Substitutions in a minibinder against a maleylpyruvate isomerase family enzyme

The starting design is a helical minibinder of 80 residues that lays its first and fourth helices against the target, a mycothiol-dependent enzyme of the maleylpyruvate isomerase family from Micrococcales.

Starting design: SRTLAEKADTLAKLAIMYMEDEGLEEPKKRFKKAVAKTKKRQGKITLDEVLEIAREVLKDYPEAKEFLSRLAAQVEKMKQ

Target, possibly a single domain of the enzyme: MVSIDRFRAASALFVQVVESVPPEAWSSPGLGTWDVRGLVGHTARALITVSEYLGLDEPGSVSIDTAADYYGTLYLVYTNPEAIQRRGVEVGESLGDDPVARVRLLRDRAIALVEAQPPGRVVSIGGLGILLEEYLHTRVFELVVHSMDIGRALGVPVTVPADLVEATATLAAGIAARTGKGEQLLMALTGRAALPPDFSVV

Folding the sequences together gives this model.
Amino acid sequence: MVSIDRFRAASALFVQVVESVPPEAWSSPGLGTWDVRGLVGHTARALITVSEYLGLDEPGSVSIDTAADYYGTLYLVYTNPEAIQRRGVEVGESLGDDPVARVRLLRDRAIALVEAQPPGRVVSIGGLGILLEEYLHTRVFELVVHSMDIGRALGVPVTVPADLVEATATLAAGIAARTGKGEQLLMALTGRAALPPDFSVV
Amino acid sequence: SRTLAEKADTLAKLAIMYMEDEGLEEPKKRFKKAVAKTKKRQGKITLDEVLEIAREVLKDYPEAKEFLSRLAAQVEKMKQ
Repeated sequence: MVSIDRFRAASALFVQVVESVPPEAWSSPGLGTWDVRGLVGHTARALITVSEYLGLDEPGSVSIDTAADYYGTLYLVYTNPEAIQRRGVEVGESLGDDPVARVRLLRDRAIALVEAQPPGRVVSIGGLGILLEEYLHTRVFELVVHSMDIGRALGVPVTVPADLVEATATLAAGIAARTGKGEQLLMALTGRAALPPDFSVV
Repeated sequence: SRTLAEKADTLAKLAIMYMEDEGLEEPKKRFKKAVAKTKKRQGKITLDEVLEIAREVLKDYPEAKEFLSRLAAQVEKMKQ
């Protein structure tokens, strides 16, 4: 219930930010080695994967308990940043000549599918089960963080609703705890130490 | 709440996800086959057996060194 409301709000935020991209800015620097198109492409995977995974048969059991456990699991798997970078470029290219229209379609499709699911729906990710509500928390995280990244790349302010800021910051702390960075984060957030400039939980 | 056998099944799926994401199709095929053979022979697979199969199929892939290191650490964590 709350996860669906947050997913709807985060998807709306992402669409609004994409709608604000000037036509000439799609090839401007975005994040890391991505231009804005690649960054939008990577972010759009948060919508694409919802539709793809809800199209699969429900797995027999839950093996990933929470959104934070999902990211701890991905930490084990995604050790090659080049693969992540290529995937964002590929999806960015797939948005075609009217990326705004494509992103709106992806949002509408994902929301319609999510809203059609019964309570307790389990999503399959490579054969691993996670509750849809926990999976949507991961999608909200991706949509919020990368909407802020797009805004920063464009020099445009992005106002994230307070509820989404709290949800994503809380999840980020949970990820830190599961990836060996929890104590480091605690010392920084309590004012005892600085974080390095390249600190990240993702 | 999860048994060691269930944790091993999860770990095997994670190794498959890694190989698929990296485009390591031949190691993925060999890994799946070895896991299935082990489960057919003894009804289950252990965390150590998953790790050893992953090490064997990936031994000639230096790019997998970090993954194998993380997998080994996860095995020890799951045994608690």

On the binder's first helix, Thr10, Lys13, Leu14 and Met17 gather around target Leu128, a strand residue that follows the loop glycines Gly126 and Gly127. Binder Leu14, Met17 and Tyr18 meet Val77 on a target helix, while Phe67, Arg70 and Gln74 of the binder's fourth helix cover the neighbouring target Leu76. Salt bridges join binder Arg2 to target Asp65 and binder Asp21 to target Arg87.

All structures, and all judgements of stronger, weaker or unchanged binding, are computed rather than measured. Each mutant is built on and compared with the parent sequence, meaning the best design up to that point.

The first mutant changes binder tyrosine 18 to leucine and glutamate 22 to histidine. Tyr18 rests on target Val77, and Glu22 grazes target Asn80 and Ala83. In this variant, predicted binding is about as strong as in the parent sequence, which is retained. Leu18 still meets Val77 and His22 settles against Asn80, while binder Glu66 loses target Thr79. The aromatic ring at position 18 appears dispensable, at least in this pairing.

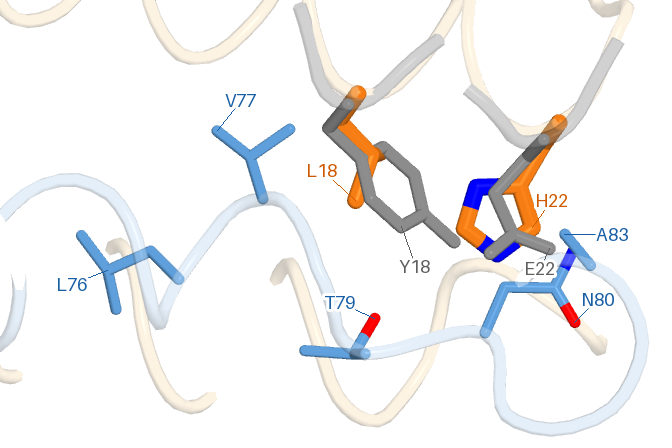
Tyrosine 18 to leucine and glutamate 22 to histidine near target Val77, Asn80 and Ala83, with old side chains gray, new ones orange and target residues blue. The close-ups each come from a single predicted structure, whose polar contacts are dashed; some don't hold up in repeat predictions, and the text doesn't count them.

Binder Arg2, in a loop, pairs with target Asp65, leans on Ser63 and hydrogen-bonds to the backbone of Val62. Changing arginine 2 to glutamine gives essentially no predicted change from the parent sequence, and Arg2 stays. Gln2 only brushes target Ser63, which suggests that the lost polar links contribute little, perhaps because water competes for them.

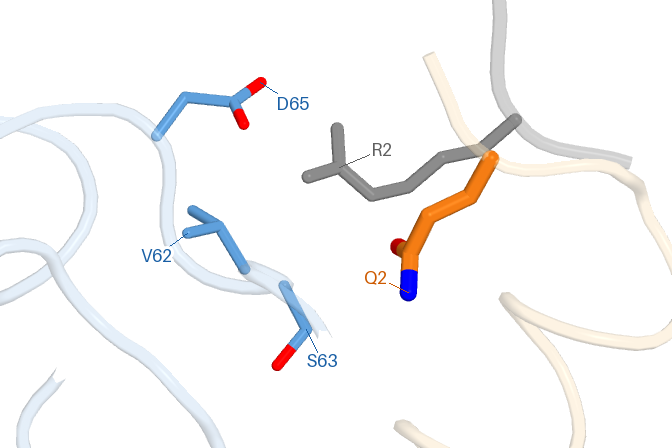
Arginine 2 to glutamine, beside target Val62, Ser63 and Asp65.

Two binder substitutions come together, leucine 14 to tyrosine and phenylalanine 67 to serine. Leu14 sits among target Thr73, Val77 and Leu128, and Phe67 covers target Leu76. The predicted outcome is a steep decline in binding, and both are dropped. The mutant cannot be placed reliably on the target. Crowding at position 14 and lost hydrophobic cover at 67 are both plausible causes that this pair cannot separate.

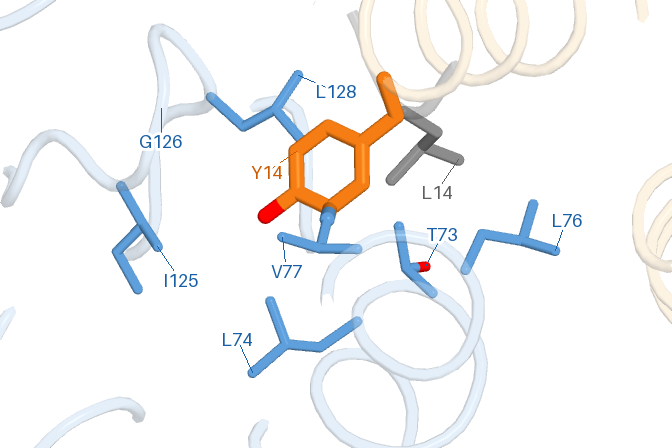
Leucine 14 to tyrosine, among target Thr73, Leu76, Val77 and Leu128.

Another mutant combines aspartate 21 to leucine with glutamate 66 to valine. Binder Asp21 touches target Tyr78 as well as pairing with Arg87, and binder Glu66 lies against target Thr79. Modelled binding is stronger, and this becomes the parent sequence. Leu21 gives up the salt bridge but touches both target Val77 and Tyr78. Val66 keeps the Thr79 contact, which binder Arg70 loses. Nonpolar side chains probably suit this patch better than carboxylates, which are costly to strip of water, though neither substitution can be credited alone.

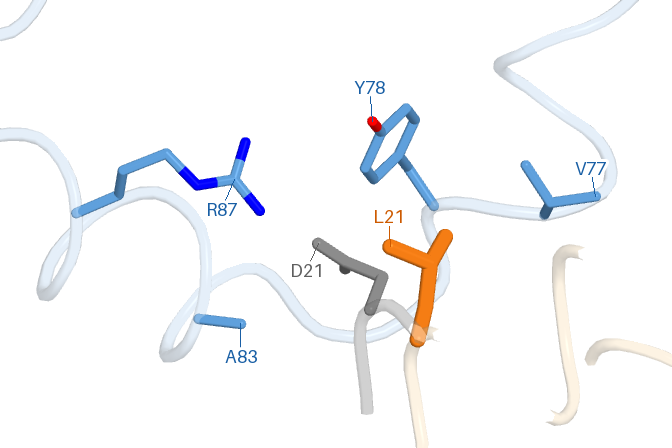
Aspartate 21 to leucine, with target Val77, Tyr78 and Arg87.

In the new parent sequence, binder Met17 lies against target Val77 and Gly126. Changing methionine 17 to asparagine is a predicted improvement and is carried forward. Asn17 hydrogen-bonds to the backbone of Gly126, while binder Leu14 and Leu71 gain contact with target Leu76 and binder Gln74 loses it. Glycine leaves its backbone accessible, so a short amide may anchor there and let the surrounding leucines seat more closely.

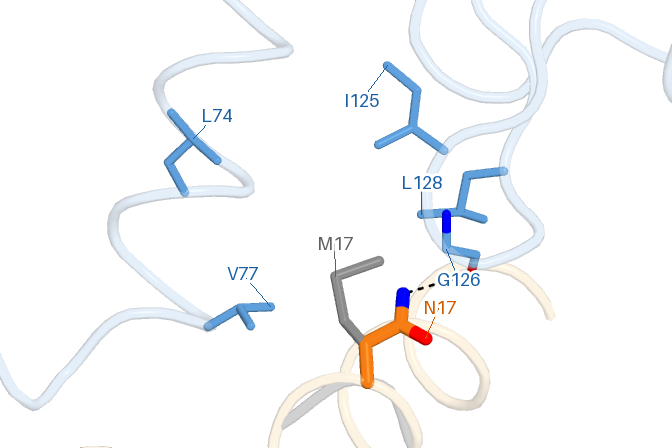
Methionine 17 to asparagine, near target Val77, Gly126 and Leu128.

The substitution of glutamate 22 to asparagine alters a binder residue that only skims target Thr79 and Asn80. The computed outcome is no appreciable change, so Glu22 remains. Asn22 makes slight contact with target Val77, which binder Asn17 now also reaches, and binder Arg70 loses target Leu76. Position 22 seems too peripheral to matter much.

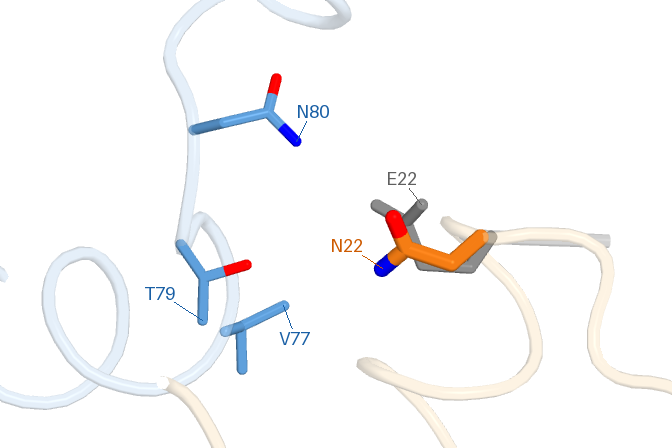
Glutamate 22 to asparagine, near target Val77, Thr79 and Asn80.

On the binder's fourth helix, lysine 77 to tyrosine replaces a side chain that just reaches target Arg178. This variant is predicted to bind more weakly than the parent sequence and is set aside. Tyr77 rests on target Ala177 and Arg178, and contacts appear elsewhere with target Gly72 and Leu74. However, binder Lys13 loses its hydrogen bond to target Gly127, and binder Arg2 and Leu14 leave target Ser63 and Leu76, respectively. The ring may gain its foothold by shifting the binder out of a better fit.

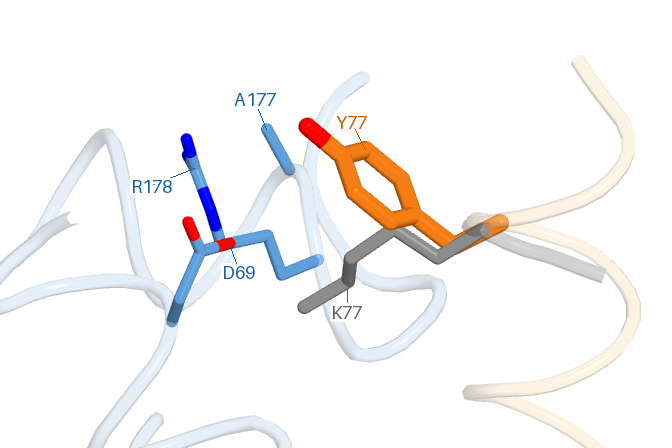
Lysine 77 to tyrosine near target Ala177 and Arg178, with the old binder superimposed on the new pose.

Arginine 2 to phenylalanine removes the binder side chain that engages target Val62, Ser63 and Asp65. The prediction is a large regression from the parent sequence, which stands. No dependable bound arrangement emerges. Since glutamine is tolerated here, the lost salt bridge is an unlikely explanation, and a bulky nonpolar ring may simply suit this polar loop poorly.

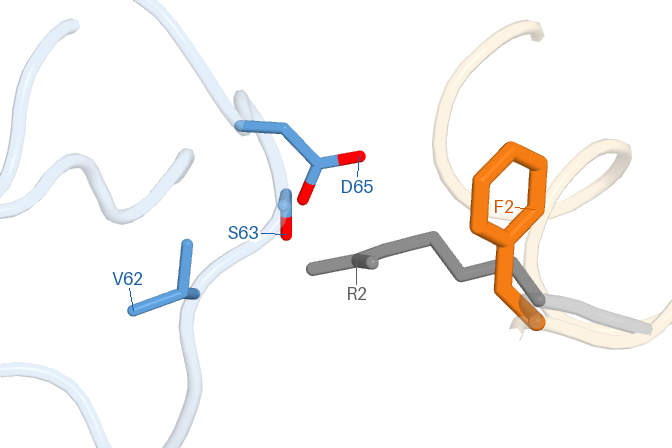
Arginine 2 to phenylalanine near target Val62, Ser63 and Asp65, with the mutant superimposed on the earlier design's pose.

The binder next takes lysine 13 to histidine together with phenylalanine 67 to threonine. Lys13 hydrogen-bonds to the backbone of target Gly127 and lies along Leu128, while Phe67 covers target Leu76. Computed binding declines sharply, and neither substitution is kept. The mutant's placement is uncertain. Both new side chains may be too short to reach their partners, but their separate effects are unknown.

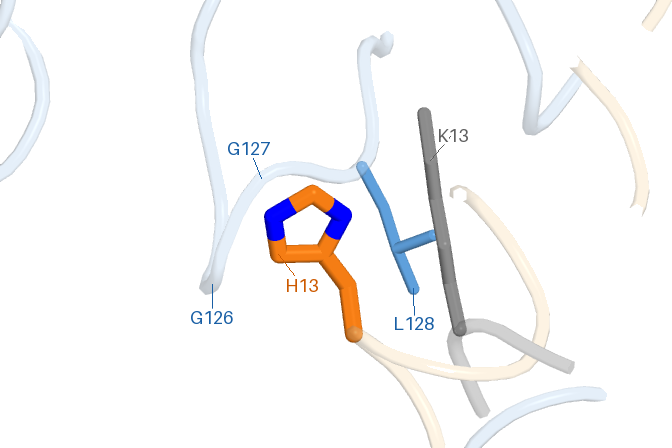
Lysine 13 to histidine, beside target Gly126, Gly127 and Leu128.

Leucine 14 to phenylalanine enlarges a binder residue surrounded by target Thr73, Leu76, Val77 and Leu128. Binding is expected to be far weaker than in the parent sequence, so Leu14 stays. There is no convincing model of the complex. Phenylalanine is amply hydrophobic, so the likely problem is size and shape, which would also fit the earlier mutant with tyrosine here.

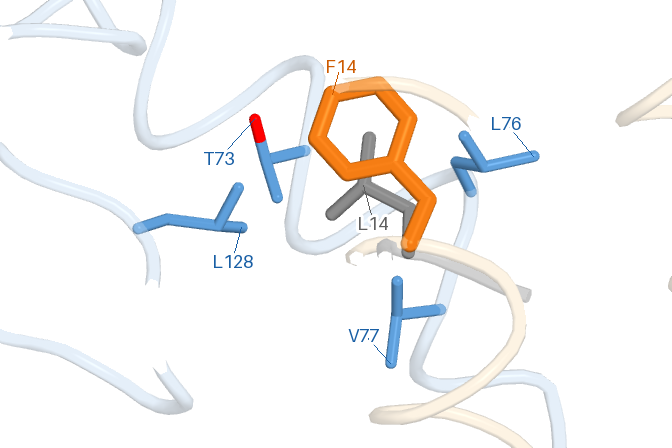
Leucine 14 to phenylalanine, among target Thr73, Leu76, Val77 and Leu128.

Lysine 13 to arginine keeps the positive charge on the binder residue that meets target Gly127 and Leu128. The modelled result is an improvement on the parent sequence, and the substitution is adopted. Arg13 lies on Leu128 without the backbone hydrogen bond to Gly127, and binder Arg70 loses target Leu76. These contacts do not explain the gain.

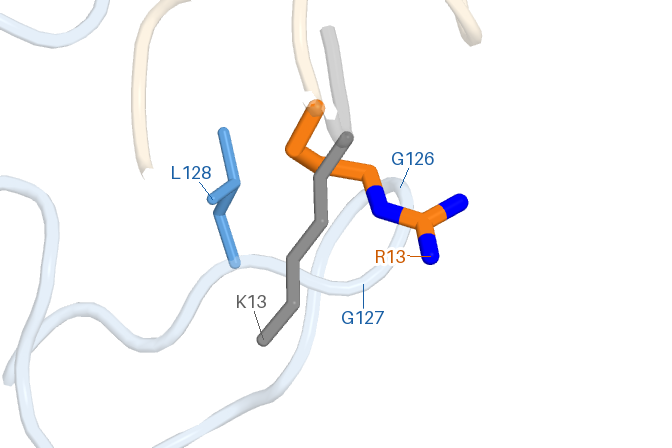
Lysine 13 to arginine, beside target Gly126, Gly127 and Leu128.

A single substitution, phenylalanine 67 to isoleucine, replaces the binder ring that covers target Leu76. The predicted outcome is a severe decline, and Phe67 is retained. As with the paired mutants carrying serine or threonine here, no trustworthy placement is found. Hydrophobic character alone appears insufficient, and the ring's reach or flat face may be needed, either against Leu76 or within the binder's own fold.

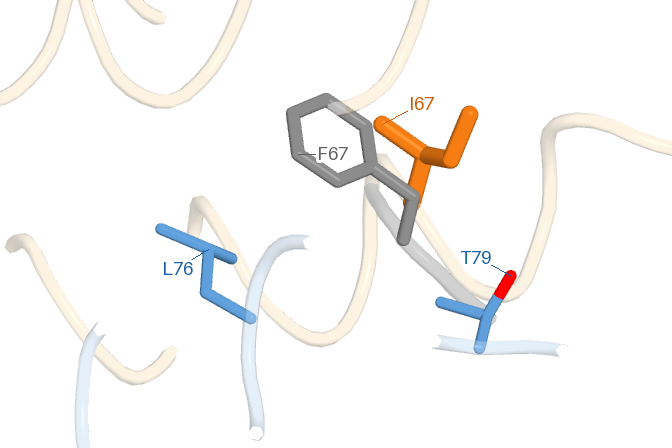
Phenylalanine 67 to isoleucine near target Leu76 and Thr79, with the mutant superimposed on the earlier design's pose.

Glutamate 52 to aspartate shortens a residue on the binder's third helix that has no lasting contact with the target. Predicted binding is about as strong as in the parent sequence, which is kept. Asp52 likewise finds no steady partner, as might be expected of a conservative change away from the interface.

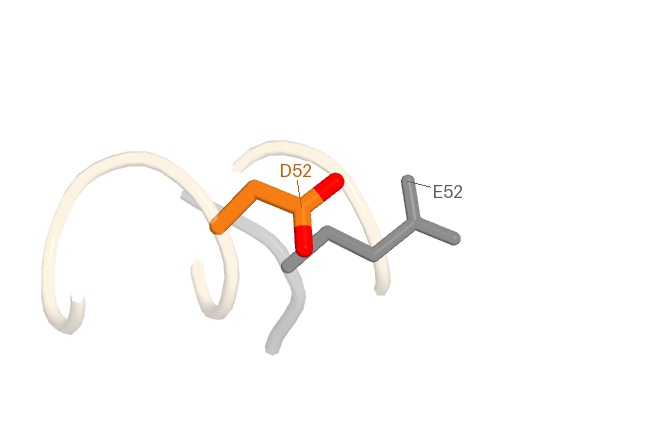
Glutamate 52 to aspartate, with no target residue near enough to draw.

Asparagine 17 to methionine restores the starting residue where the binder touches target Val77 and hydrogen-bonds to Gly126. This is computed to be a large regression from the parent sequence, and Asn17 stays. Met17 touches target Val77, Ile125 and Gly126 but makes no such hydrogen bond, and binder Arg70 replaces Leu71 against target Leu76. Together with the earlier forward substitution, this suggests that the backbone bond is worth more than extra nonpolar contact.

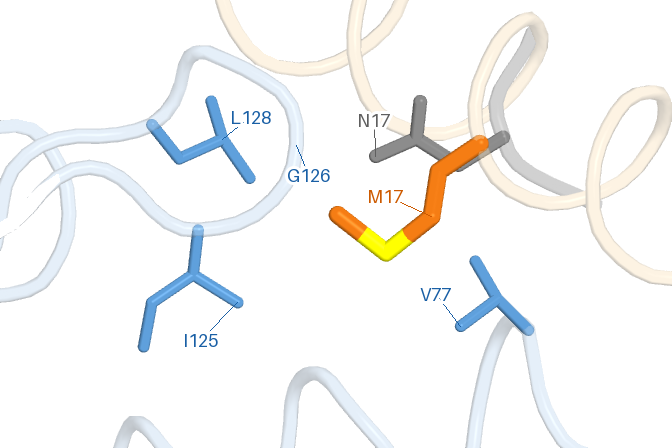
Asparagine 17 to methionine, near target Val77, Ile125 and Gly126.

A related mutant pairs asparagine 17 to methionine with leucine 21 to isoleucine. Binder Asn17 bonds to target Gly126, and binder Leu21 rests on target Val77 and Tyr78. Predicted binding falls steeply, and the pair is discarded. Ile21 keeps both partners, while Met17 touches target Val77, Gly126 and Leu128 without the hydrogen bond. Methionine alone could account for the decline, so little can be concluded about isoleucine.

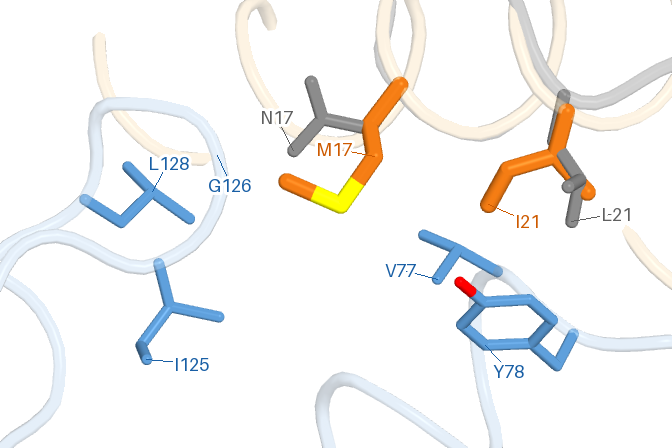
Asparagine 17 to methionine and leucine 21 to isoleucine, with target Val77, Tyr78, Gly126 and Leu128.

Arginine 13 to tyrosine changes a binder side chain lying along target Leu128. In this variant, modelled binding is far weaker than in the parent sequence, so Arg13 remains. Tyr13 still touches Leu128, while binder Leu21 loses target Val77 and binder Arg70 regains target Leu76. These modest shifts hardly explain so large a loss. The position may prefer a long, flexible, positively charged side chain to a rigid ring.

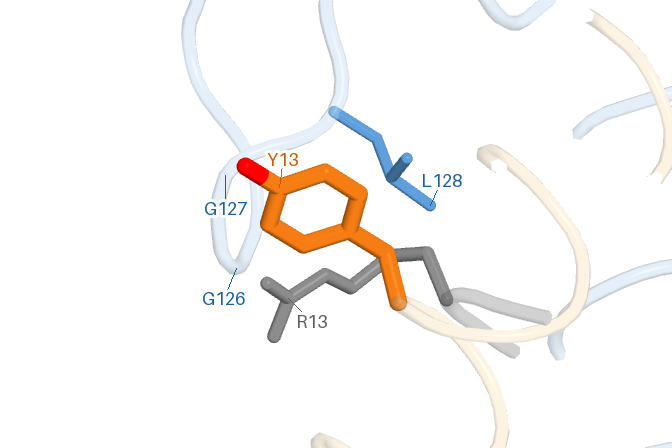
Arginine 13 to tyrosine, beside target Gly126, Gly127 and Leu128.

Leucine 14 to isoleucine moves the branch point of the binder side chain that sits among target Thr73, Leu76, Val77 and Leu128. The prediction shows no real change from the parent sequence, which keeps leucine. Ile14 holds only Thr73 and Leu76, binder Thr10 loses target Leu128, and binder Gln74 replaces Leu71 against target Leu76. Set beside the aromatic substitutions, this suggests that a modest aliphatic volume matters more than exact branching.

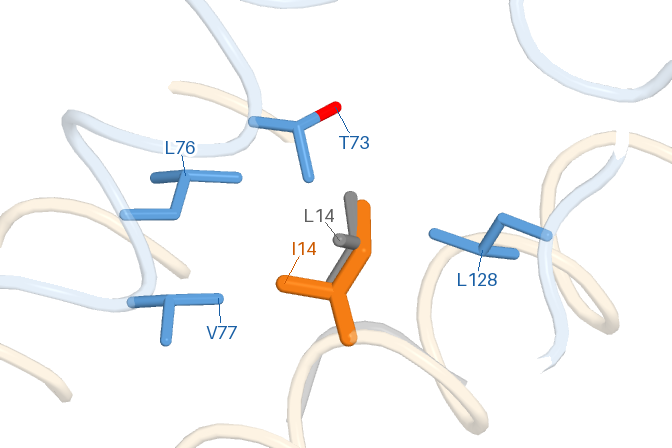
Leucine 14 to isoleucine, among target Thr73, Leu76, Val77 and Leu128.

Threonine 10 to alanine trims a binder residue resting on target Leu128. The computed outcome is a large decline in binding, and Thr10 is kept. Ala10 only grazes target Ser63 and Leu128. The binder's fourth helix also changes partners, with Phe67 reaching target Val77, and Arg70 and Gln74 replacing Leu71 on target Leu76. Alanine generally favors helices, so lost packing is a likelier cause than a weakened fold.

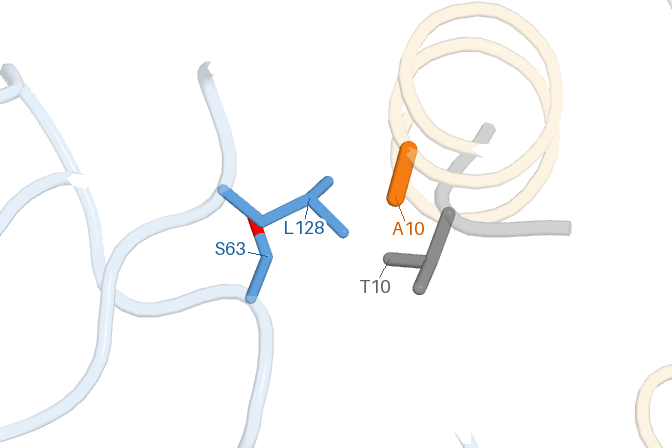
Threonine 10 to alanine, near target Ser63 and Leu128.

The best design overall carries lysine 13 to arginine, methionine 17 to asparagine, aspartate 21 to leucine and glutamate 66 to valine. It is predicted to bind far better than the starting design, and its interface is modelled with confidence.

Best design: SRTLAEKADTLARLAINYMELEGLEEPKKRFKKAVAKTKKRQGKITLDEVLEIAREVLKDYPEAKVFLSRLAAQVEKMKQ

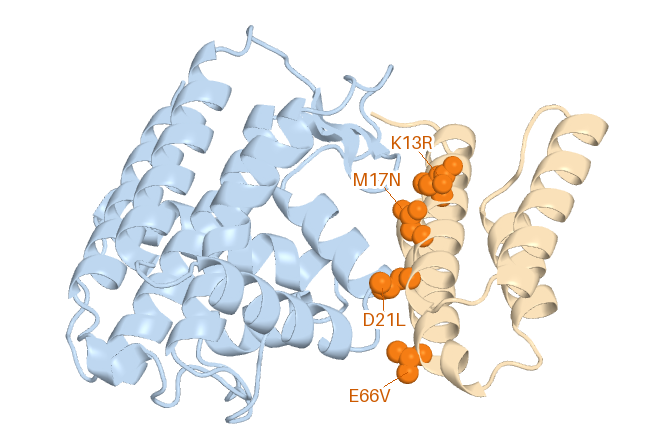
The whole final complex, with the target pale blue, the binder pale orange and side chains that differ from the start as orange spheres.

The predictions favor a binder that fits closely over target Leu76, Val77 and Leu128 and offers a hydrogen bond to the backbone of target Gly126. On the binder's first helix, that means threonine at 10, arginine at 13, leucine or isoleucine at 14 and asparagine at 17. On its fourth helix, it means keeping Phe67 against target Leu76. Binder Leu71 joins that contact and binder Arg70 hydrogen-bonds to target Tyr75, though neither is tested by substitution. Nonpolar residues at binder positions 21 and 66 are favored as a pair over acidic ones, while positions 18, 22 and 52 tolerate the changes tried.

The predictions argue against aromatic rings at binder positions 2, 13, 14 and 77, against smaller side chains at 10 and 67, and against methionine at 17. They appear to reward side chains of suitable size and a well-placed backbone hydrogen bond more than added bulk or peripheral salt bridges.